A tyrosine stood out at this binding site, an aromatic ring on a helix, with methionine and leucine side chains nearby. It belonged to the target, a putative beta-lactamase-inhibitor-like PepSY-like domain-containing protein from Salegentibacter.

Target sequence: MKRLFITGLLVFFGLTFGHAQKSELPEMVSAYVSQLFPNEKIKTVKVDKGDNWETYEIKMSGGTELSFDQNNQPTEIKCKSRIPASALPLNIAGYVTKNHPNIKIVEYEMDEEGHEVELENGDELEFDPEGNFVEMD

The starting design was a 93-residue minibinder: MSKVSPEDLKEAVEKGESYEKIGEILVELVQAGLVQPTYLHYARAKLSEETRKKVAAYLRKALERLEKENPPEEIEKIRIDLEHIIELLEEPR

All structures and outcomes here were computed, and no experiment has confirmed them.

The binder's third helix lay across that tyrosine, Tyr32, and target Glu27, Met28, Gln35, Leu36 and Ser86 to Pro89. Its fifth helix faced target Leu90 and Gly94. Each mutant was compared with the current lead, initially the starting design.

## Mutant 1: Y42V

Binder Tyr42 rested against target Glu27 and Met28. The Y42V variant was predicted to be the weaker binder. Valine kept Met28 but lost Glu27, probably for lack of reach. Elsewhere, binder Glu14 came near the like-charged Glu27, and binder Pro37 slipped off target Leu88 and Pro89.

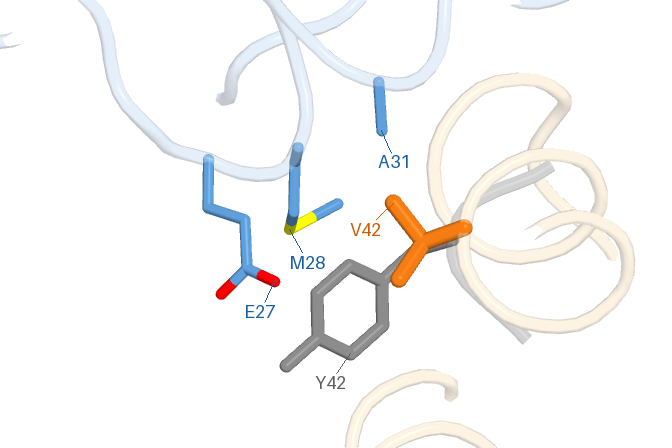
Y42V beside target Glu27, Met28 and Ala31, with the old side chain gray, the new one orange and target residues blue. The close-ups each come from a single predicted structure, whose polar contacts are dashed; the description keeps to bonds found in a majority of the models.

## Mutant 2: Y39H

Binder Tyr39 leaned on target Met28. With Y39H, predicted binding stayed about where it was. Histidine made the same contact, suggesting that the larger ring and its hydroxyl were dispensable. The lead was unchanged.

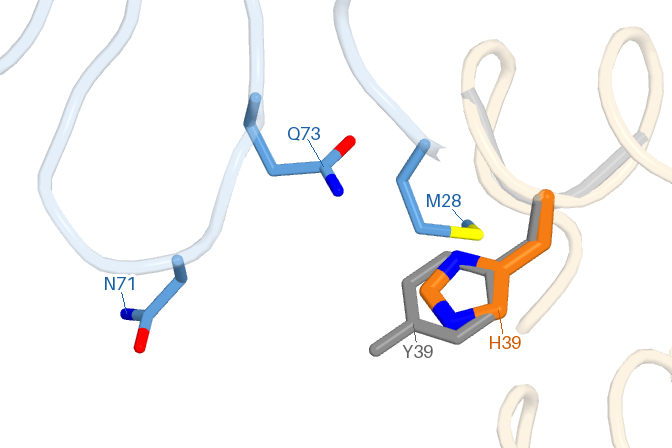
Y39H with target Met28, Asn71 and Gln73.

## Mutant 3: Q36P, P37Q, T38S

Binder Gln36, in a loop, touched target Gln73. At the start of the third helix, Pro37 covered target Ala87 to Pro89, while Thr38 touched Tyr32 and hydrogen-bonded to the Asn72 backbone. Making Q36P, P37Q and T38S sent predicted binding sharply down.

Pro36 retained Gln73, and Gln37 met Tyr32, Pro74, Leu88 and Pro89. Ser38 bonded to Asn72 and Gln73 but left Tyr32. Losing threonine's methyl group or stiffening the loop may have hurt, though the substitutions were not separated here.

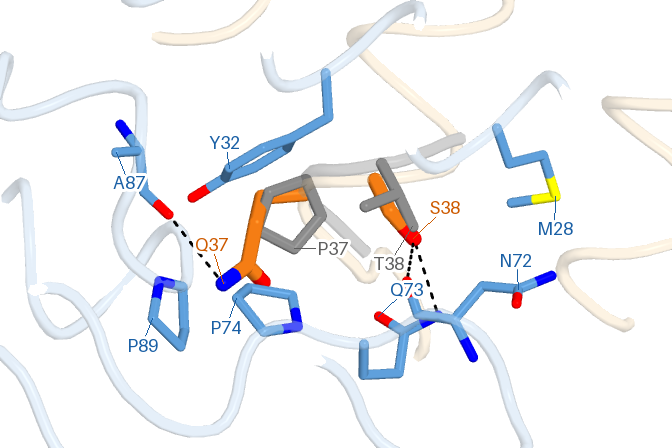
P37Q and T38S with target Met28, Tyr32, Asn72, Gln73, Pro74, Ala87 and Pro89.

## Mutant 4: Q36T, Y42M, D81V

Binder Gln36 contacted target Gln73, Tyr42 spanned Glu27 and Met28, and Asp81, on the fifth helix, touched Leu90. After Q36T, Y42M and D81V, the current lead remained the better predicted binder. Thr36 added a hydrogen bond to Gln73 and Val81 reached Asn91, but Met42 held only Met28. The lost Glu27 contact echoed Y42V, making position 42 a plausible but unproven cause.

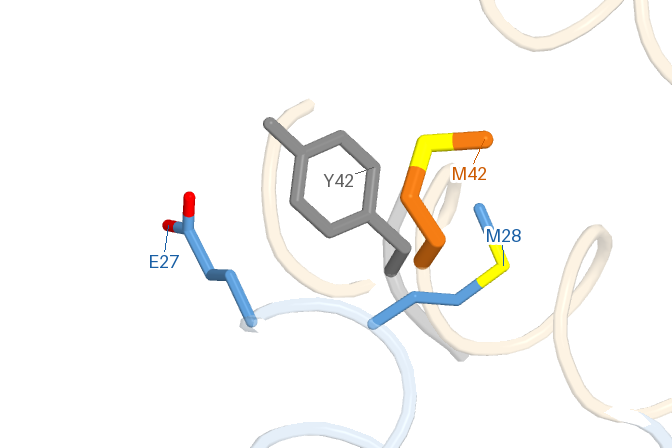
Y42M with target Glu27 and Met28.

## Mutant 5: L40P, K46H, L88I

Binder Lys46 formed a salt bridge with target Glu27, while binder Leu40 and Leu88 only grazed target Leu90 and Ser86, respectively. The L40P, K46H, L88I variant appeared in the model to bind far less strongly than the lead. It could not be placed reliably on the target, so no new contacts could be read. Proline might have distorted the third helix, and the mostly uncharged histidine would be a poor partner for glutamate.

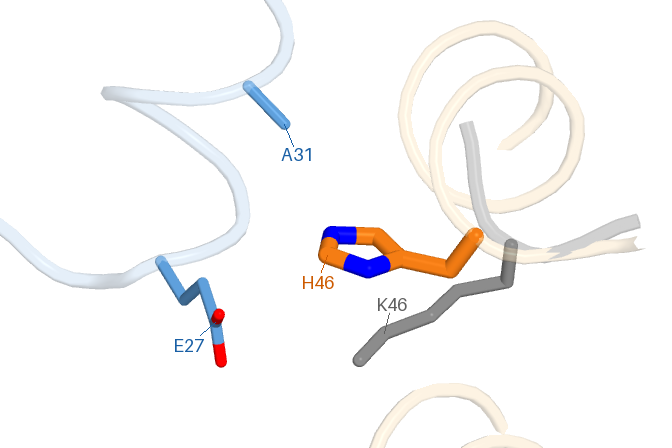
K46H with target Glu27 and Ala31.

## Mutant 6: P37M, D81M, H84Y

Binder Pro37 sat on target Ala87 to Pro89, Asp81 met Leu90, and His84 brushed Leu90, Ala93, Gly94 and Thr97. The variant carrying P37M, D81M and H84Y was the weaker binder by prediction.

Met37 shifted to target Ser86, Pro89 and Leu90, and Met81 added Asn91. Tyr84 lay against Ala85, Ser86 and Leu90, bonding to the Ser86 backbone. These larger side chains may have crowded one another around Leu90, but the contacts gave no clear explanation.

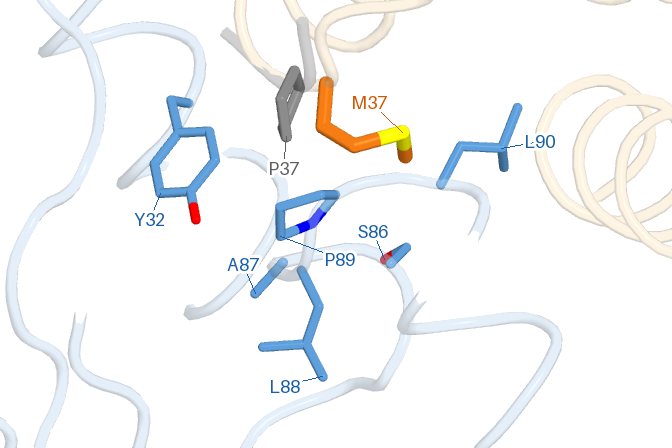
P37M with target Tyr32 and Ser86 through Leu90.

## Mutant 7: H41N

Binder His41, on the third helix, nestled against target Tyr32 and Leu36 and hydrogen-bonded to Ser86, while its backbone bonded to Gln35. With H41N, predicted binding got worse. Asparagine kept Leu36 and the Ser86 backbone bond, but lost Tyr32, Gln35 and the bond to the serine side chain. A small amide probably filled this spot less well than a ring.

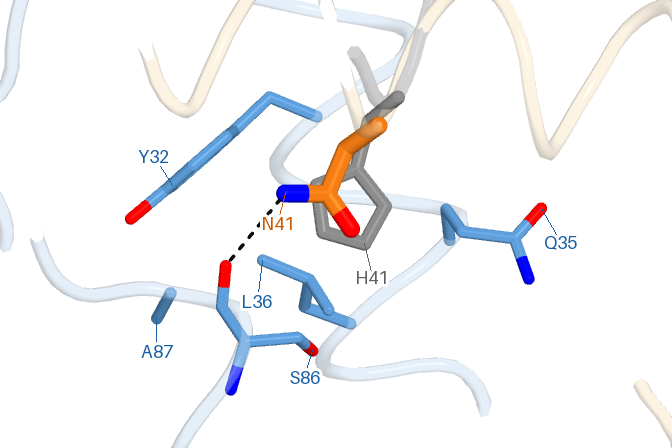
H41N with target Tyr32, Gln35, Leu36, Ser86 and Ala87.

## Mutant 8: D81V

Binder Asp81 held its carboxylate beside target Leu90. When D81V was made alone, predicted binding stayed put, and the lead stood. Valine touched Leu90 and Asn91, while binder Val35 lost Leu90. A nonpolar side chain here seemed to offer no net gain, which pointed to the other substitutions as the trouble in mutant 4.

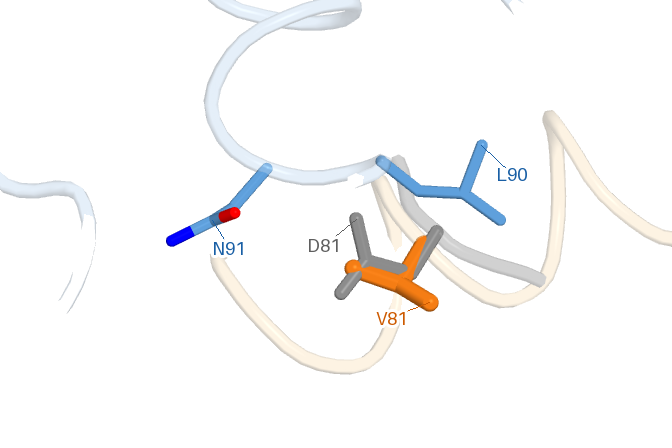
D81V with target Leu90 and Asn91.

## Mutant 9: P37Q

Binder Pro37 lay along target Ala87, Leu88 and Pro89. With P37Q, the current lead was outperformed in the prediction, and this mutant replaced it. Glutamine preserved those contacts and hydrogen-bonded to the Ala87 backbone, which proline could not have done as a donor. Binder Thr38 and His41 also settled against target Gln73 and Ser86, respectively.

An amide seemed well suited to this exposed target backbone. The fall in mutant 3 therefore probably involved Q36P, T38S or the combination.

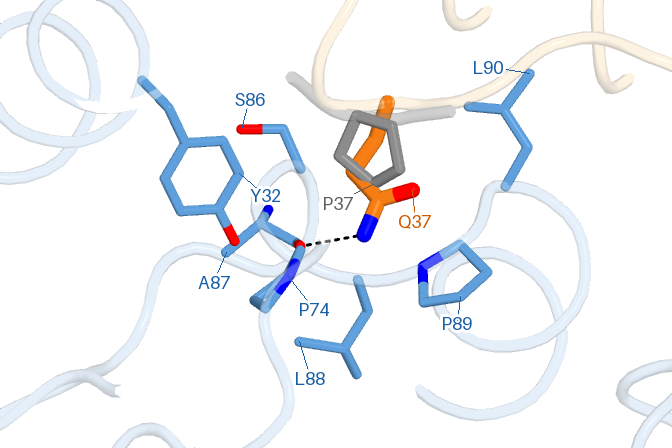
P37Q with target Tyr32, Pro74 and Ser86 through Leu90.

## Mutant 10: K10R, Q37A, R93N

Binder Lys10, on the first helix, touched target Met28, Gln37 held Ala87 to Pro89, and the terminal Arg93 skimmed Gln35 and Pro38. The K10R, Q37A, R93N variant seemed, as modelled, to bind less strongly than the lead. Arg10 kept Met28, and Asn93 made no lasting contact. Ala37 lost the hydrogen bond and hardly reached the target, the likeliest cause, although it was not tested alone.

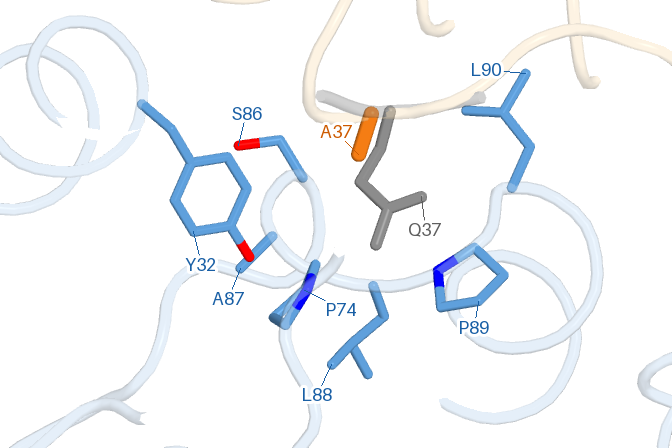
Q37A with target Tyr32, Pro74 and Ser86 through Leu90.

## Mutant 11: I80M

In the current lead, binder Ile80 on the fifth helix had no persistent target contact. The I80M variant was predicted to be neither stronger nor weaker, and was set aside. Methionine reached target Gly94, but that small patch apparently added little.

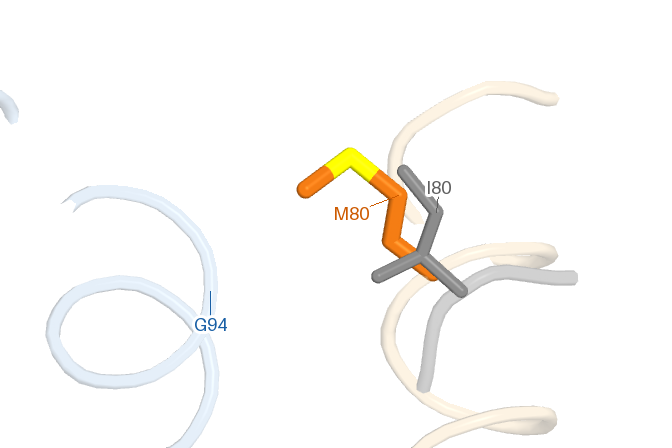
I80M with target Gly94.

## Mutant 12: Y39P, H41F, H84Q

Binder Tyr39 touched target Met28, and His84 touched Ser86 and Leu90. His41 sat among Tyr32, Gln35, Leu36 and Ser86, bonding to the Ser86 backbone. With Y39P, H41F and H84Q, predicted binding got better, and all three entered the lead.

Pro39 kept Met28, in a first helical turn where proline is usually tolerated. Phe41 kept histidine's neighbors and gave up the Ser86 bond, while its backbone bonded to Gln35. Gln84 bonded to the Leu90 backbone. Binder Gln37 moved its bond from Ala87 to the Ser86 backbone, and Thr38 bonded to Asn72. A nonpolar ring plausibly suited Tyr32 and Leu36, but no single substitution could be credited.

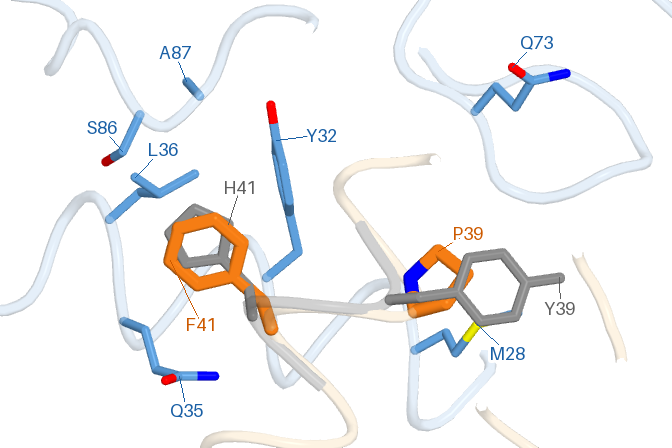
H41F and Y39P with target Met28, Tyr32, Gln35, Leu36, Gln73, Ser86 and Ala87.

## Mutant 13: R44W, K77P, L88F

Binder Arg44 hydrogen-bonded to target Gln35, while binder Lys77 and Leu88 lightly touched target Asn91 and Ser86, respectively. Making R44W, K77P and L88F drove predicted binding far down. Trp44 leaned on Gln35 without the bond, and neither Pro77 nor Phe88 held the target. The lost bond may have mattered, as may a proline in the fifth helix.

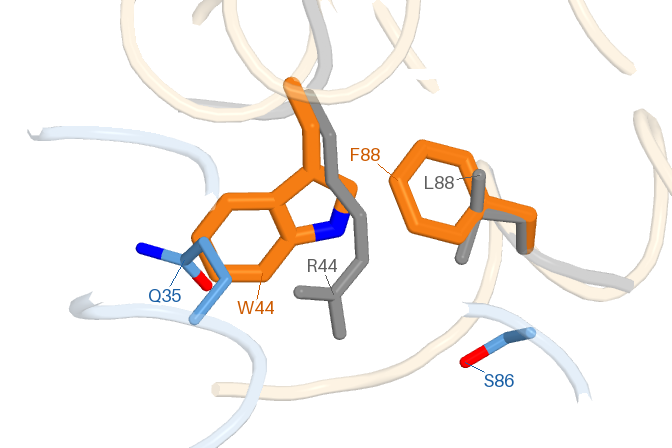
R44W and L88F with target Gln35 and Ser86.

## Mutant 14: P39A, F41R, K77F

Binder Pro39 met target Met28, Phe41 lay among Tyr32, Gln35, Leu36 and Ser86, and Lys77 grazed Asn91. Against P39A, F41R and K77F, the current lead was still expected to bind better.

Ala39 scarcely reached Met28, Phe77 found no stable partner, and binder Gln37 lost target Leu88 and Pro89. Arg41 retained Tyr32 and Leu36, added Ala31 and hydrogen-bonded to Gln35 and Ser86. Those bonds may not have repaid the cost of placing a charge among nonpolar groups, though the other substitutions could share the blame.

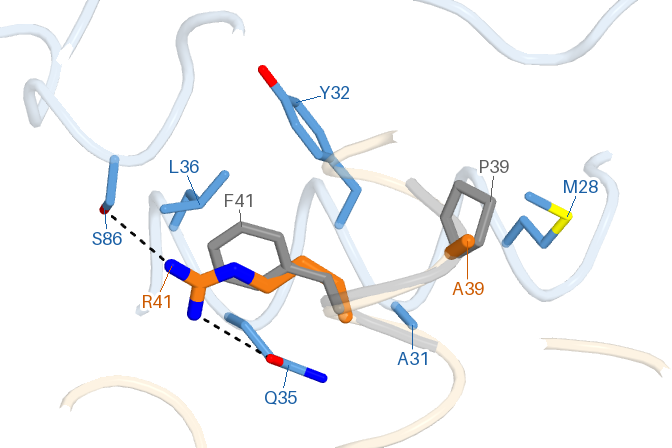
F41R and P39A with target Met28, Ala31, Tyr32, Gln35, Leu36 and Ser86.

## Mutant 15: K77R

Binder Lys77 sat at the interface's edge, just brushing target Asn91. The K77R variant appeared in the model to bind about as strongly as the lead, which was retained. Arginine kept the charge and made no steady contact, consistent with so little change.

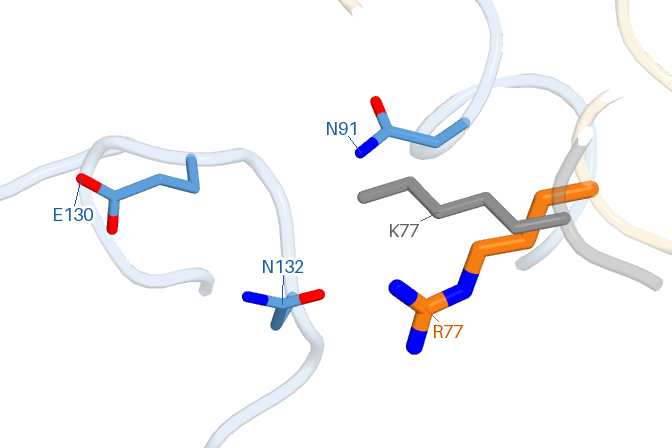
K77R with target Asn91, Glu130 and Asn132.

## Mutant 16: K77R, I80M, D81N

Binder Lys77 grazed target Asn91, Ile80 had no regular partner, and Asp81 touched Leu90. The variant with K77R, I80M and D81N was predicted to be the stronger binder and became the lead.

Arg77 and Met80 both met Asn91, and Met80 also covered Gly94. Asn81 kept Leu90 and hydrogen-bonded to Asn91. Since K77R and I80M had each been neutral alone, the gain probably needed the new amide or cooperation among the substitutions. D81N was never tested by itself.

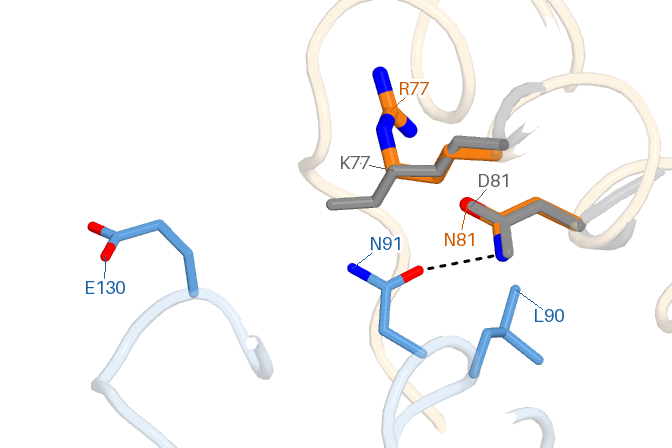
D81N and K77R with target Leu90, Asn91 and Glu130.

## The resulting design

Mutant 16 was the best overall, carrying P37Q, Y39P, H41F, K77R, I80M, D81N and H84Q. It was predicted to bind far better than the start, with a confidently modelled interface.

Final sequence: MSKVSPEDLKEAVEKGESYEKIGEILVELVQAGLVQQTPLFYARAKLSEETRKKVAAYLRKALERLEKENPPEEIERIRMNLEQIIELLEEPR

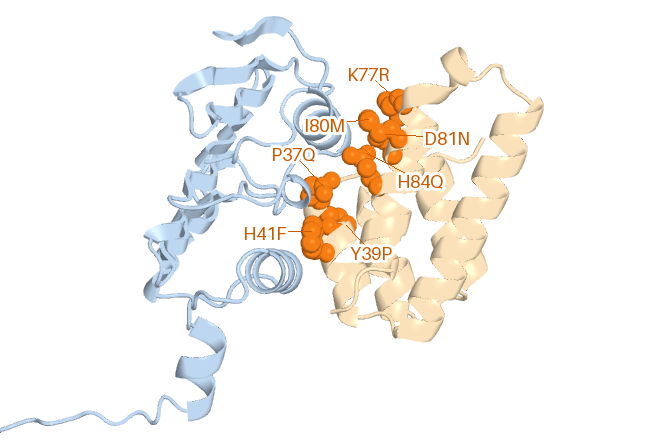
The final complex, with the target pale blue, the binder pale orange and side chains differing from the start as orange spheres.

## What the target wanted

The predictions favored a third helix with glutamine at 37, bonding to the target backbone around Ser86 to Leu88, a ring at 41 against Tyr32 and Leu36, and tyrosine at 42 spanning Glu27 and Met28. Position 39 accepted tyrosine, histidine or proline beside Met28. Binder Thr38, Arg44 and Lys46 supplied polar links to target Asn72, Gln35 and Glu27, though they were only ever replaced in combinations.

On the fifth helix, the predictions favored amides at 81 and 84, bonding to target Asn91 and the Leu90 backbone, accompanied by Arg77 and Met80. They disfavored asparagine at 41 and valine at 42. With less certainty, they also argued against alanine at 37, a charge at 41, added bulk around target Leu90, and proline at 36, 40 or 77.